Scientist: The target is a CerR family C-terminal domain-containing protein from Xanthobacter.

Target sequence: MADVTLSAIPYHFGGKRELYMEAAREIADYAHVRVGALCAILDDPAIASPEERLEKALTGYLRVLLDDAEPCTWASFFARCAYDNDEAFQLIHDQAIAPFQEKLVAAVRMIAPASINDESVRLRVTAIVTGIAGFRLLRGILLRGMDWTEFKSAHMAKVDALIHGLTRSDLLTGTP

Starting minibinder sequence: SFDRRIKRAYREMLRNGATEEEFLDFLLDEFRRNGNSPENKRIILKYYIKFIDYFGERPRFLQ

This is the structural model for those sequences.
């Protein structure tokens, strides 16, 4: 074992990990606040239609992911954490993703027929949450698949219309 | 401003051919000195993520 490499290794690996985990915490804190607002939509008694609450929460989720106030590089960092499924992603998941996902599961459960089992409801929610996340985090798949040069506000309106239809369709909330 | 100072230092280091280790040491020093301010922390972490992208290890699934 080389002594000179021992003296350098803990500092640099600790510092690299320190900044990595701090970036993850910053994303988790930011997302936690924004997710809280989305969860409030799902619980909002002023929105009588559960389909409307679900639609507004999902379109709001798309806006959280596409917020121009956040640098594009945060999306790449989040995608790396999500793919690695590491300690950083566990932090982000537990603070932001899981609370929102559980609220969405409950919301879909309220609309979906009892004949659809809980695992199927959870799978549908997981698929749509992951799919919407892909519009930011898997940009190459989106752009090449749609033959778009960029993702614009006109395209966002098309995604909004898709979300509107899904929340009222058997695919998400009914019997397929 | 703090953002301008960090941006200027980061660009100068890129121009001068700073090593990956030198960038990390700079950002870690700034984080330890100025990271108590939420705004300054966010700025430092912005440049940390730019540093990762610039010197970029491929995601593990590409390695």

All structures and outcomes here are computed predictions, with no binding measured.

What happens with glutamine in place of the binder's Lys50?

Colleague: Predicted affinity is about the same, so the starting design remains the current lead. Neither side chain at this helix 3 position keeps a contact with the target. Nearby, binder Ile49 gains contact with target Ala23, while binder Lys46 loses target Pro71.

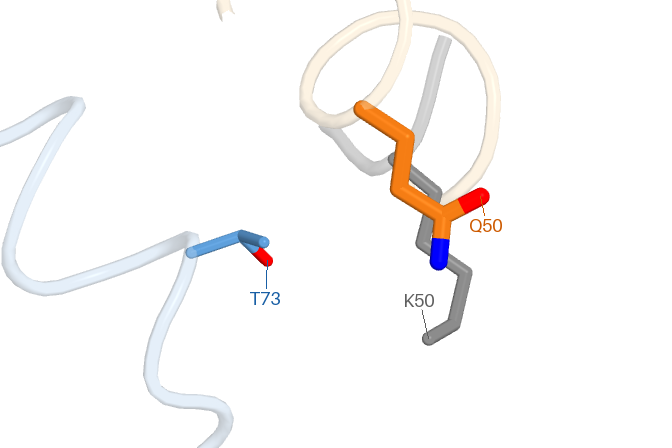
Glutamine in place of Lys50 near target Thr73, with the old side chain gray, the new one orange and the target blue. These views use one predicted model apiece and draw its polar contacts as dashes; the description keeps to bonds found in a majority of the models.

Scientist: And arginine in place of the binder's Tyr54?

Colleague: Predicted affinity increases, and this mutant becomes the current lead. Neither residue, on helix 3, steadily touches the target, and binder Lys46 again loses target Pro71. The contacts don't explain the gain.

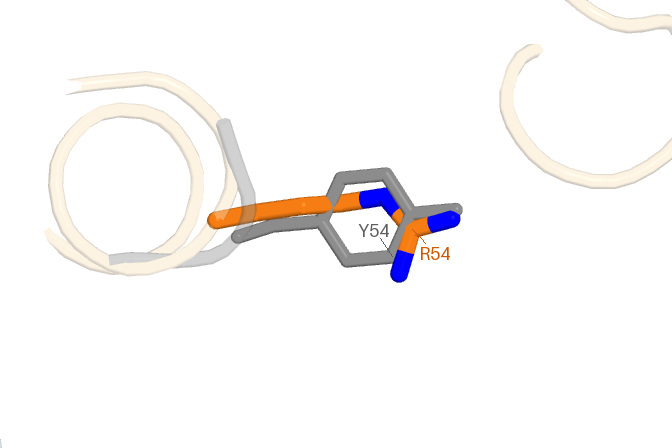
Arginine in place of Tyr54, with no target residue close enough to draw.

Scientist: What about methionine in place of Glu21 and alanine in place of Leu27, on binder helix 2?

Colleague: That pair decreases predicted affinity and is dropped. Glu21 only grazes target His12, as Leu27 does target Leu19, yet the mutant cannot be placed reliably. Shortening the leucine might loosen the binder's own core, but the substitutions aren't separated.

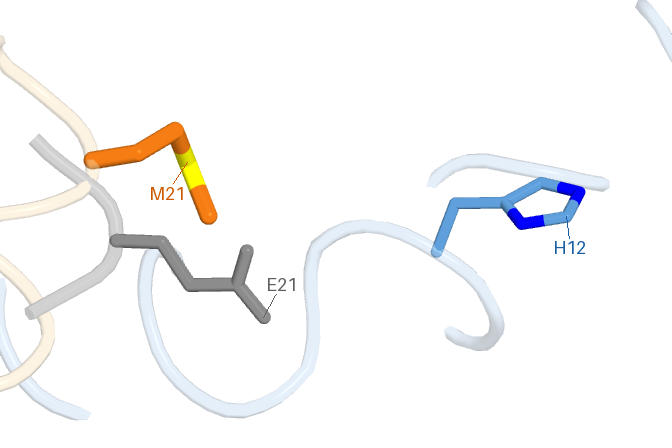
Methionine in place of Glu21, near target His12.

Scientist: Suppose the binder has histidine in place of Phe31 and serine in place of Ile49.

Colleague: Predicted affinity decreases sharply, so neither is kept. In the current lead, Phe31 on helix 2 lies against target Leu19 and Glu22, while Ile49 on helix 3 nestles among target Ala23, Thr73, Trp74 and Phe77. The mutant has no dependable binding arrangement, plausibly because both hydrophobic side chains become more polar.

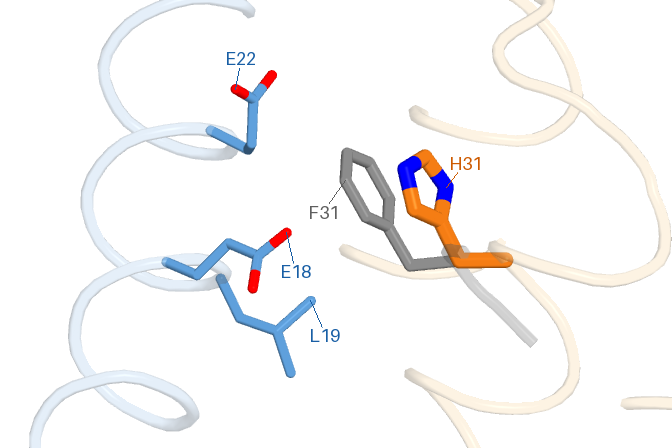
Histidine in place of Phe31, overlaid on the earlier pose beside target Glu18, Leu19 and Glu22.

Scientist: What does asparagine in place of binder Ile49 do alone?

Colleague: It also brings a large decrease in predicted affinity, and isoleucine stays. No trustworthy pose emerges. The likely reason is that a polar amide gives up water for little return against the greasy patch around target Ala23, Trp74 and Phe77.

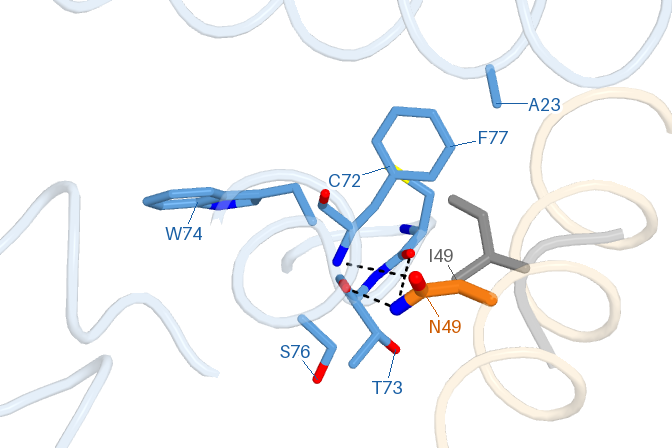
Asparagine in place of Ile49, with target Ala23, Thr73, Trp74 and Phe77 among its neighbours.

Scientist: How about phenylalanine in place of Leu28 and lysine in place of Tyr48 in the binder?

Colleague: Predicted affinity decreases greatly, and both are discarded. Leu28 on helix 2 meets target Gly15, Glu18 and Leu19, and Tyr48 on helix 3 covers target Leu19, Tyr20 and Ala23. The mutant's placement is uncertain. Phenylalanine may crowd the target helix, or lysine may put a charge on a largely nonpolar surface.

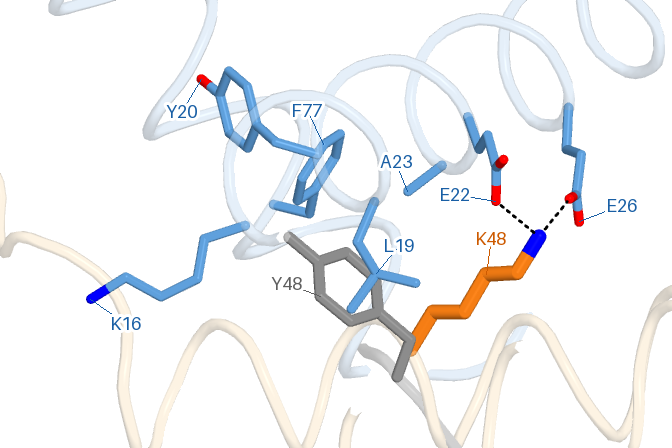
Lysine in place of Tyr48, facing target residues including Leu19, Tyr20 and Ala23.

Scientist: And a binder with arginine in place of Asn36 and phenylalanine in place of Ile49?

Colleague: Predicted affinity increases, making this the current lead. Arg36, in a loop, reaches target Phe13, where asparagine had no lasting contact. Phe49 keeps isoleucine's partners and adds target Ile27, suggesting that the ring fills the hydrophobic patch more fully. Binder Tyr48 also gains target Phe77, while binder Arg32 loses its salt bridge to target Glu18. Either substitution could be responsible.

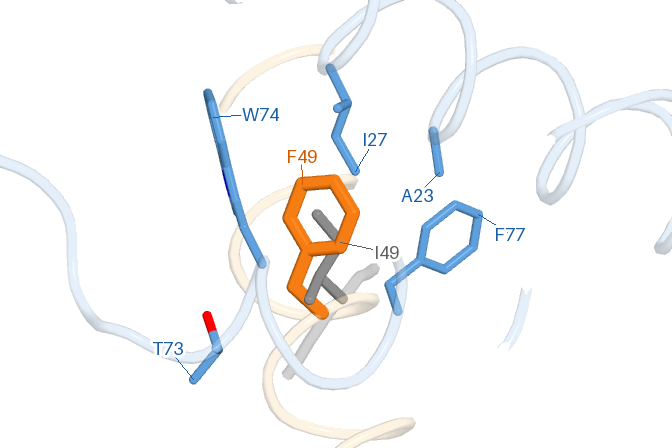
Phenylalanine in place of Ile49, among target Ala23, Ile27, Thr73, Trp74 and Phe77.

Scientist: What comes of valine in place of both Leu28 and Ile52 in the binder?

Colleague: An increase in predicted affinity, and both carry forward. Val28 retains target Gly15 and Lys16 but lets go of Leu19. Val52, on helix 3, keeps target Phe77 and adds Ser76. Smaller hydrophobic groups may let the helices settle closer, though their separate contributions are unknown.

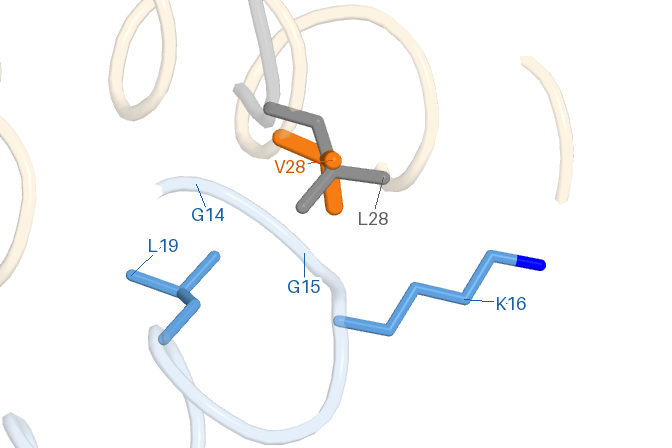
Valine in place of Leu28, beside target Gly14, Gly15, Lys16 and Leu19.

Scientist: What about methionine in place of binder Phe31?

Colleague: Predicted affinity decreases, so phenylalanine stays. Its ring rests on target Glu18, Leu19 and Glu22, whereas methionine only brushes the latter two. Binder Lys41 also loses target Glu22. A new salt bridge from binder Glu21 to target Lys16, and contact between binder Val28 and target Leu19, apparently don't compensate. A flexible chain may cover this surface less well than a broad ring.

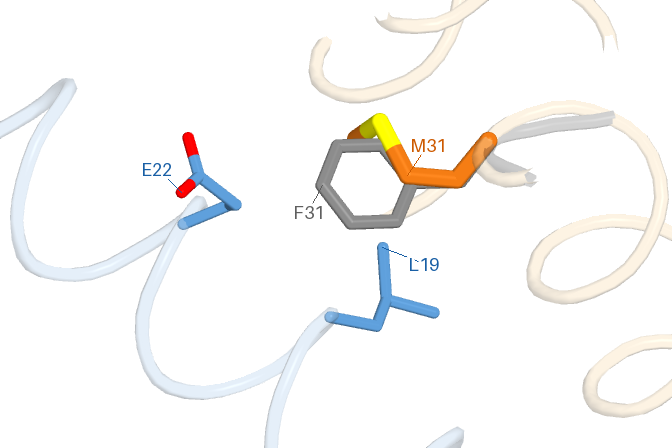
Methionine in place of Phe31 near target Leu19 and Glu22, with the old binder overlaid on the new pose.

Scientist: And asparagine in place of Asp25 with serine in place of Arg32, on binder helix 2?

Colleague: Predicted affinity hardly moves, and the current lead stands. Position 25 skims target Lys16 with or without its charge. Arg32 has already lost its salt bridge and serine finds no stable partner, so there seems little to lose.

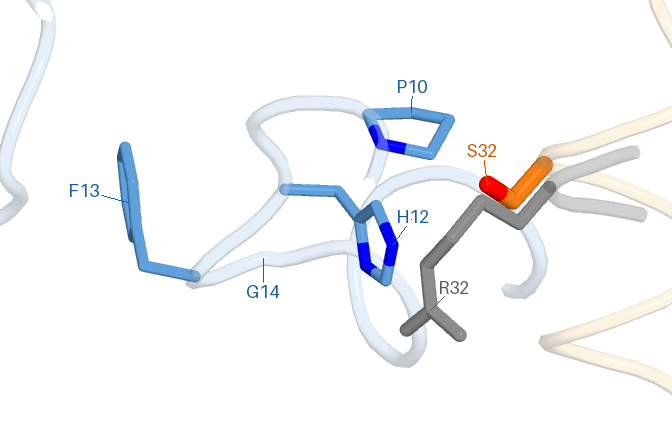
Serine in place of Arg32, near target Pro10, His12, Phe13 and Gly14.

Scientist: How does the binder fare with tyrosine in place of both Phe49 and Glu57?

Colleague: Its predicted affinity increases, and this mutant takes over as the current lead. Tyr49 preserves the ring's contacts and adds a hydrogen bond to the backbone of target Ala23. In the loop, Tyr57 lightly touches target Arg80, where glutamate had no steady contact. Binder Asp53 loses target Thr73. The hydrogen bond is a tempting explanation, but this pair doesn't isolate it.

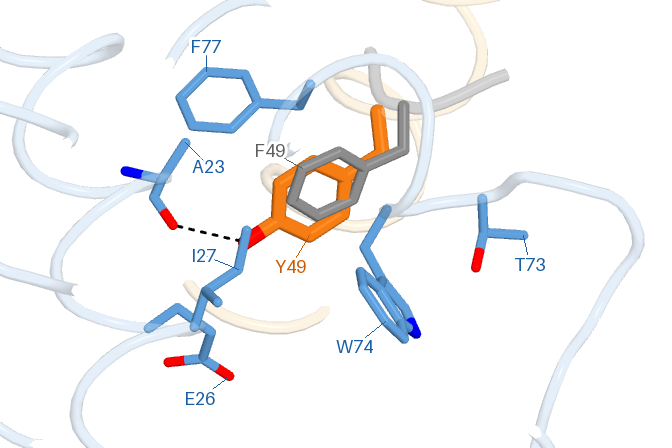
Tyrosine in place of Phe49, among target Ala23, Glu26, Ile27, Thr73, Trp74 and Phe77.

Scientist: What about alanine in place of Leu24, on binder helix 2?

Colleague: Predicted affinity decreases steeply, and leucine is retained. Alanine still touches target Lys16, but the binder shifts. Its Phe31 loses target Glu18 and Leu19, and its Val28 trades target Lys16 for Leu19. Binder Leu27 also meets Leu19, and binder Glu20 forms a salt bridge with target Arg80. Leucine's bulk probably helps hold the helix in position.

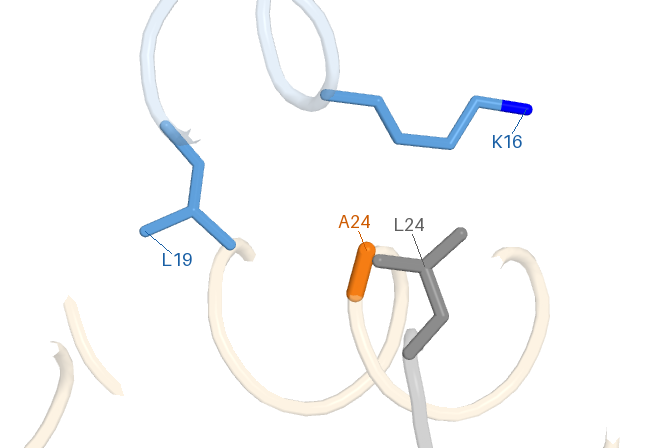
Alanine in place of Leu24, beside target Lys16 and Leu19.

Scientist: Suppose the binder takes arginine in place of Glu39 and lysine in place of Arg58.

Colleague: Predicted affinity is essentially unchanged, and neither is adopted. Position 39, on helix 3, has no regular partner either way. In the loop, lysine loses Arg58's salt bridge to target Asp84, which suggests that bridge contributes little.

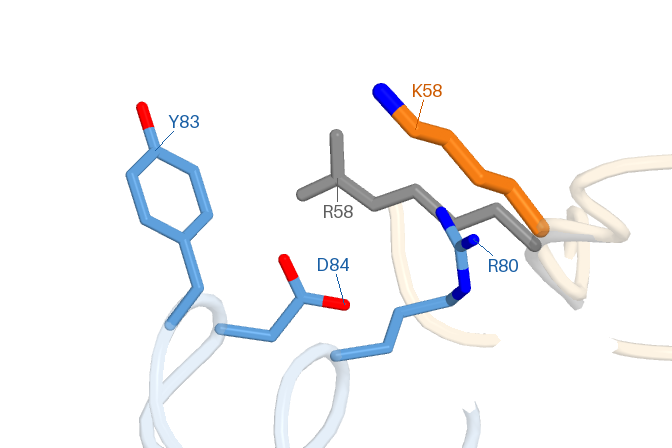
Lysine in place of Arg58, near target Arg80, Tyr83 and Asp84.

Scientist: What does methionine in place of Phe31 do in the current lead?

Colleague: This time the decrease in predicted affinity is large, and Phe31 stays. Without the ring against target Glu18, Leu19 and Glu22, the binder has no reliably modelled pose. The cost appears to depend on the surrounding sequence.

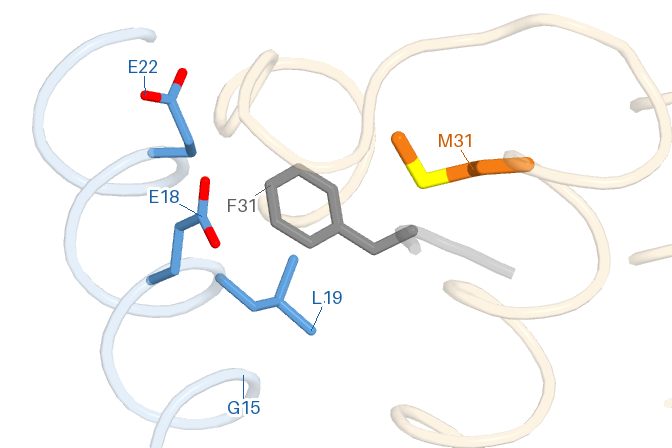
Methionine in place of Phe31, overlaid on the earlier pose beside target Gly15, Glu18, Leu19 and Glu22.

Scientist: And tyrosine in place of Arg5 with phenylalanine in place of Tyr49 in the binder?

Colleague: Predicted affinity holds roughly level, so the current lead is kept. Position 5, on helix 1, makes no sustained target contact in either form. Phe49 loses the hydrogen bond to target Ala23 but retains the packing. Unless the substitutions offset each other, the ring matters more than its hydroxyl.

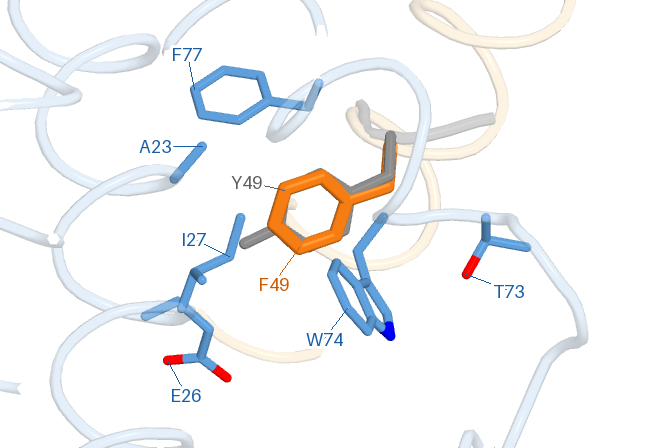
Phenylalanine in place of Tyr49, among target Ala23, Glu26, Ile27, Thr73, Trp74 and Phe77.

Scientist: What about a binder with methionine in place of Phe31 and asparagine in place of Gly56?

Colleague: There is no clear change in predicted affinity, and the pair isn't carried forward. Met31 keeps target Leu19 but loses Glu18 and Glu22, while loop position 56 just grazes target Arg80 either way. Binder Tyr49 gains a hydrogen bond to target Glu26. Since methionine alone is so costly in this same design, Asn56 seems to compensate, though its own contacts don't show how.

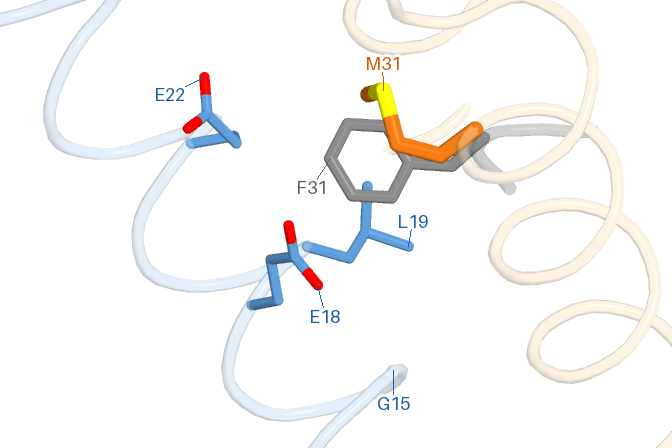
Methionine in place of Phe31, beside target Gly15, Glu18, Leu19 and Glu22.

Scientist: Which design comes out best overall?

Colleague: The current lead, whose predicted affinity is far above the start's and whose interface is confidently modelled. It has valine in place of Leu28 and Ile52, arginine in place of Asn36 and Tyr54, and tyrosine in place of Ile49 and Glu57.

Its sequence: SFDRRIKRAYREMLRNGATEEEFLDFLVDEFRRNGRSPENKRIILKYYYKFVDRFGYRPRFLQ

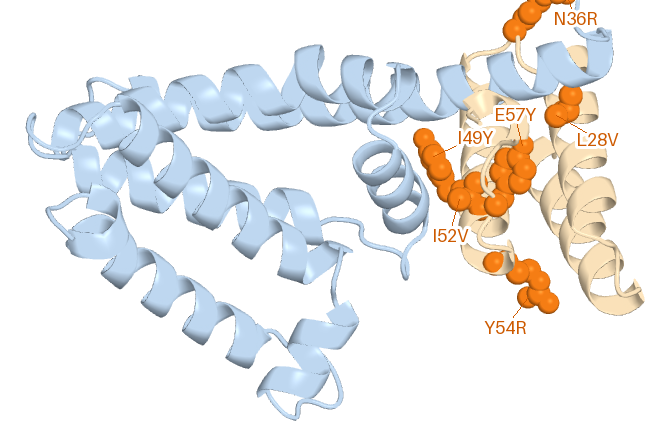
The whole final complex, with the target pale blue, the binder pale orange and side chains that differ from the start as orange spheres.

Scientist: So what does this target want from a binder?

Colleague: The predictions favor hydrophobic packing from binder helices 2 and 3. On helix 3, that means an aromatic ring at 49 against target Ala23, Ile27, Thr73, Trp74 and Phe77, with Tyr48 alongside covering target Leu19 and Tyr20. On helix 2, they favor leucine at 24 against target Lys16, and phenylalanine at 31 across target Glu18, Leu19 and Glu22. Compact valines at binder positions 28 and 52 are favored as a pair, and arginine at 54 helps without an evident contact.

They disfavor small polar residues at binder position 49, trimming Leu24 to alanine, and combining a bulky 28 with a charged 48. Methionine at 31 is risky, tolerated only alongside Asn56. Individual polar links, such as those to target Asp84 or the Ala23 backbone, appear to count for less than keeping the nonpolar surface well covered.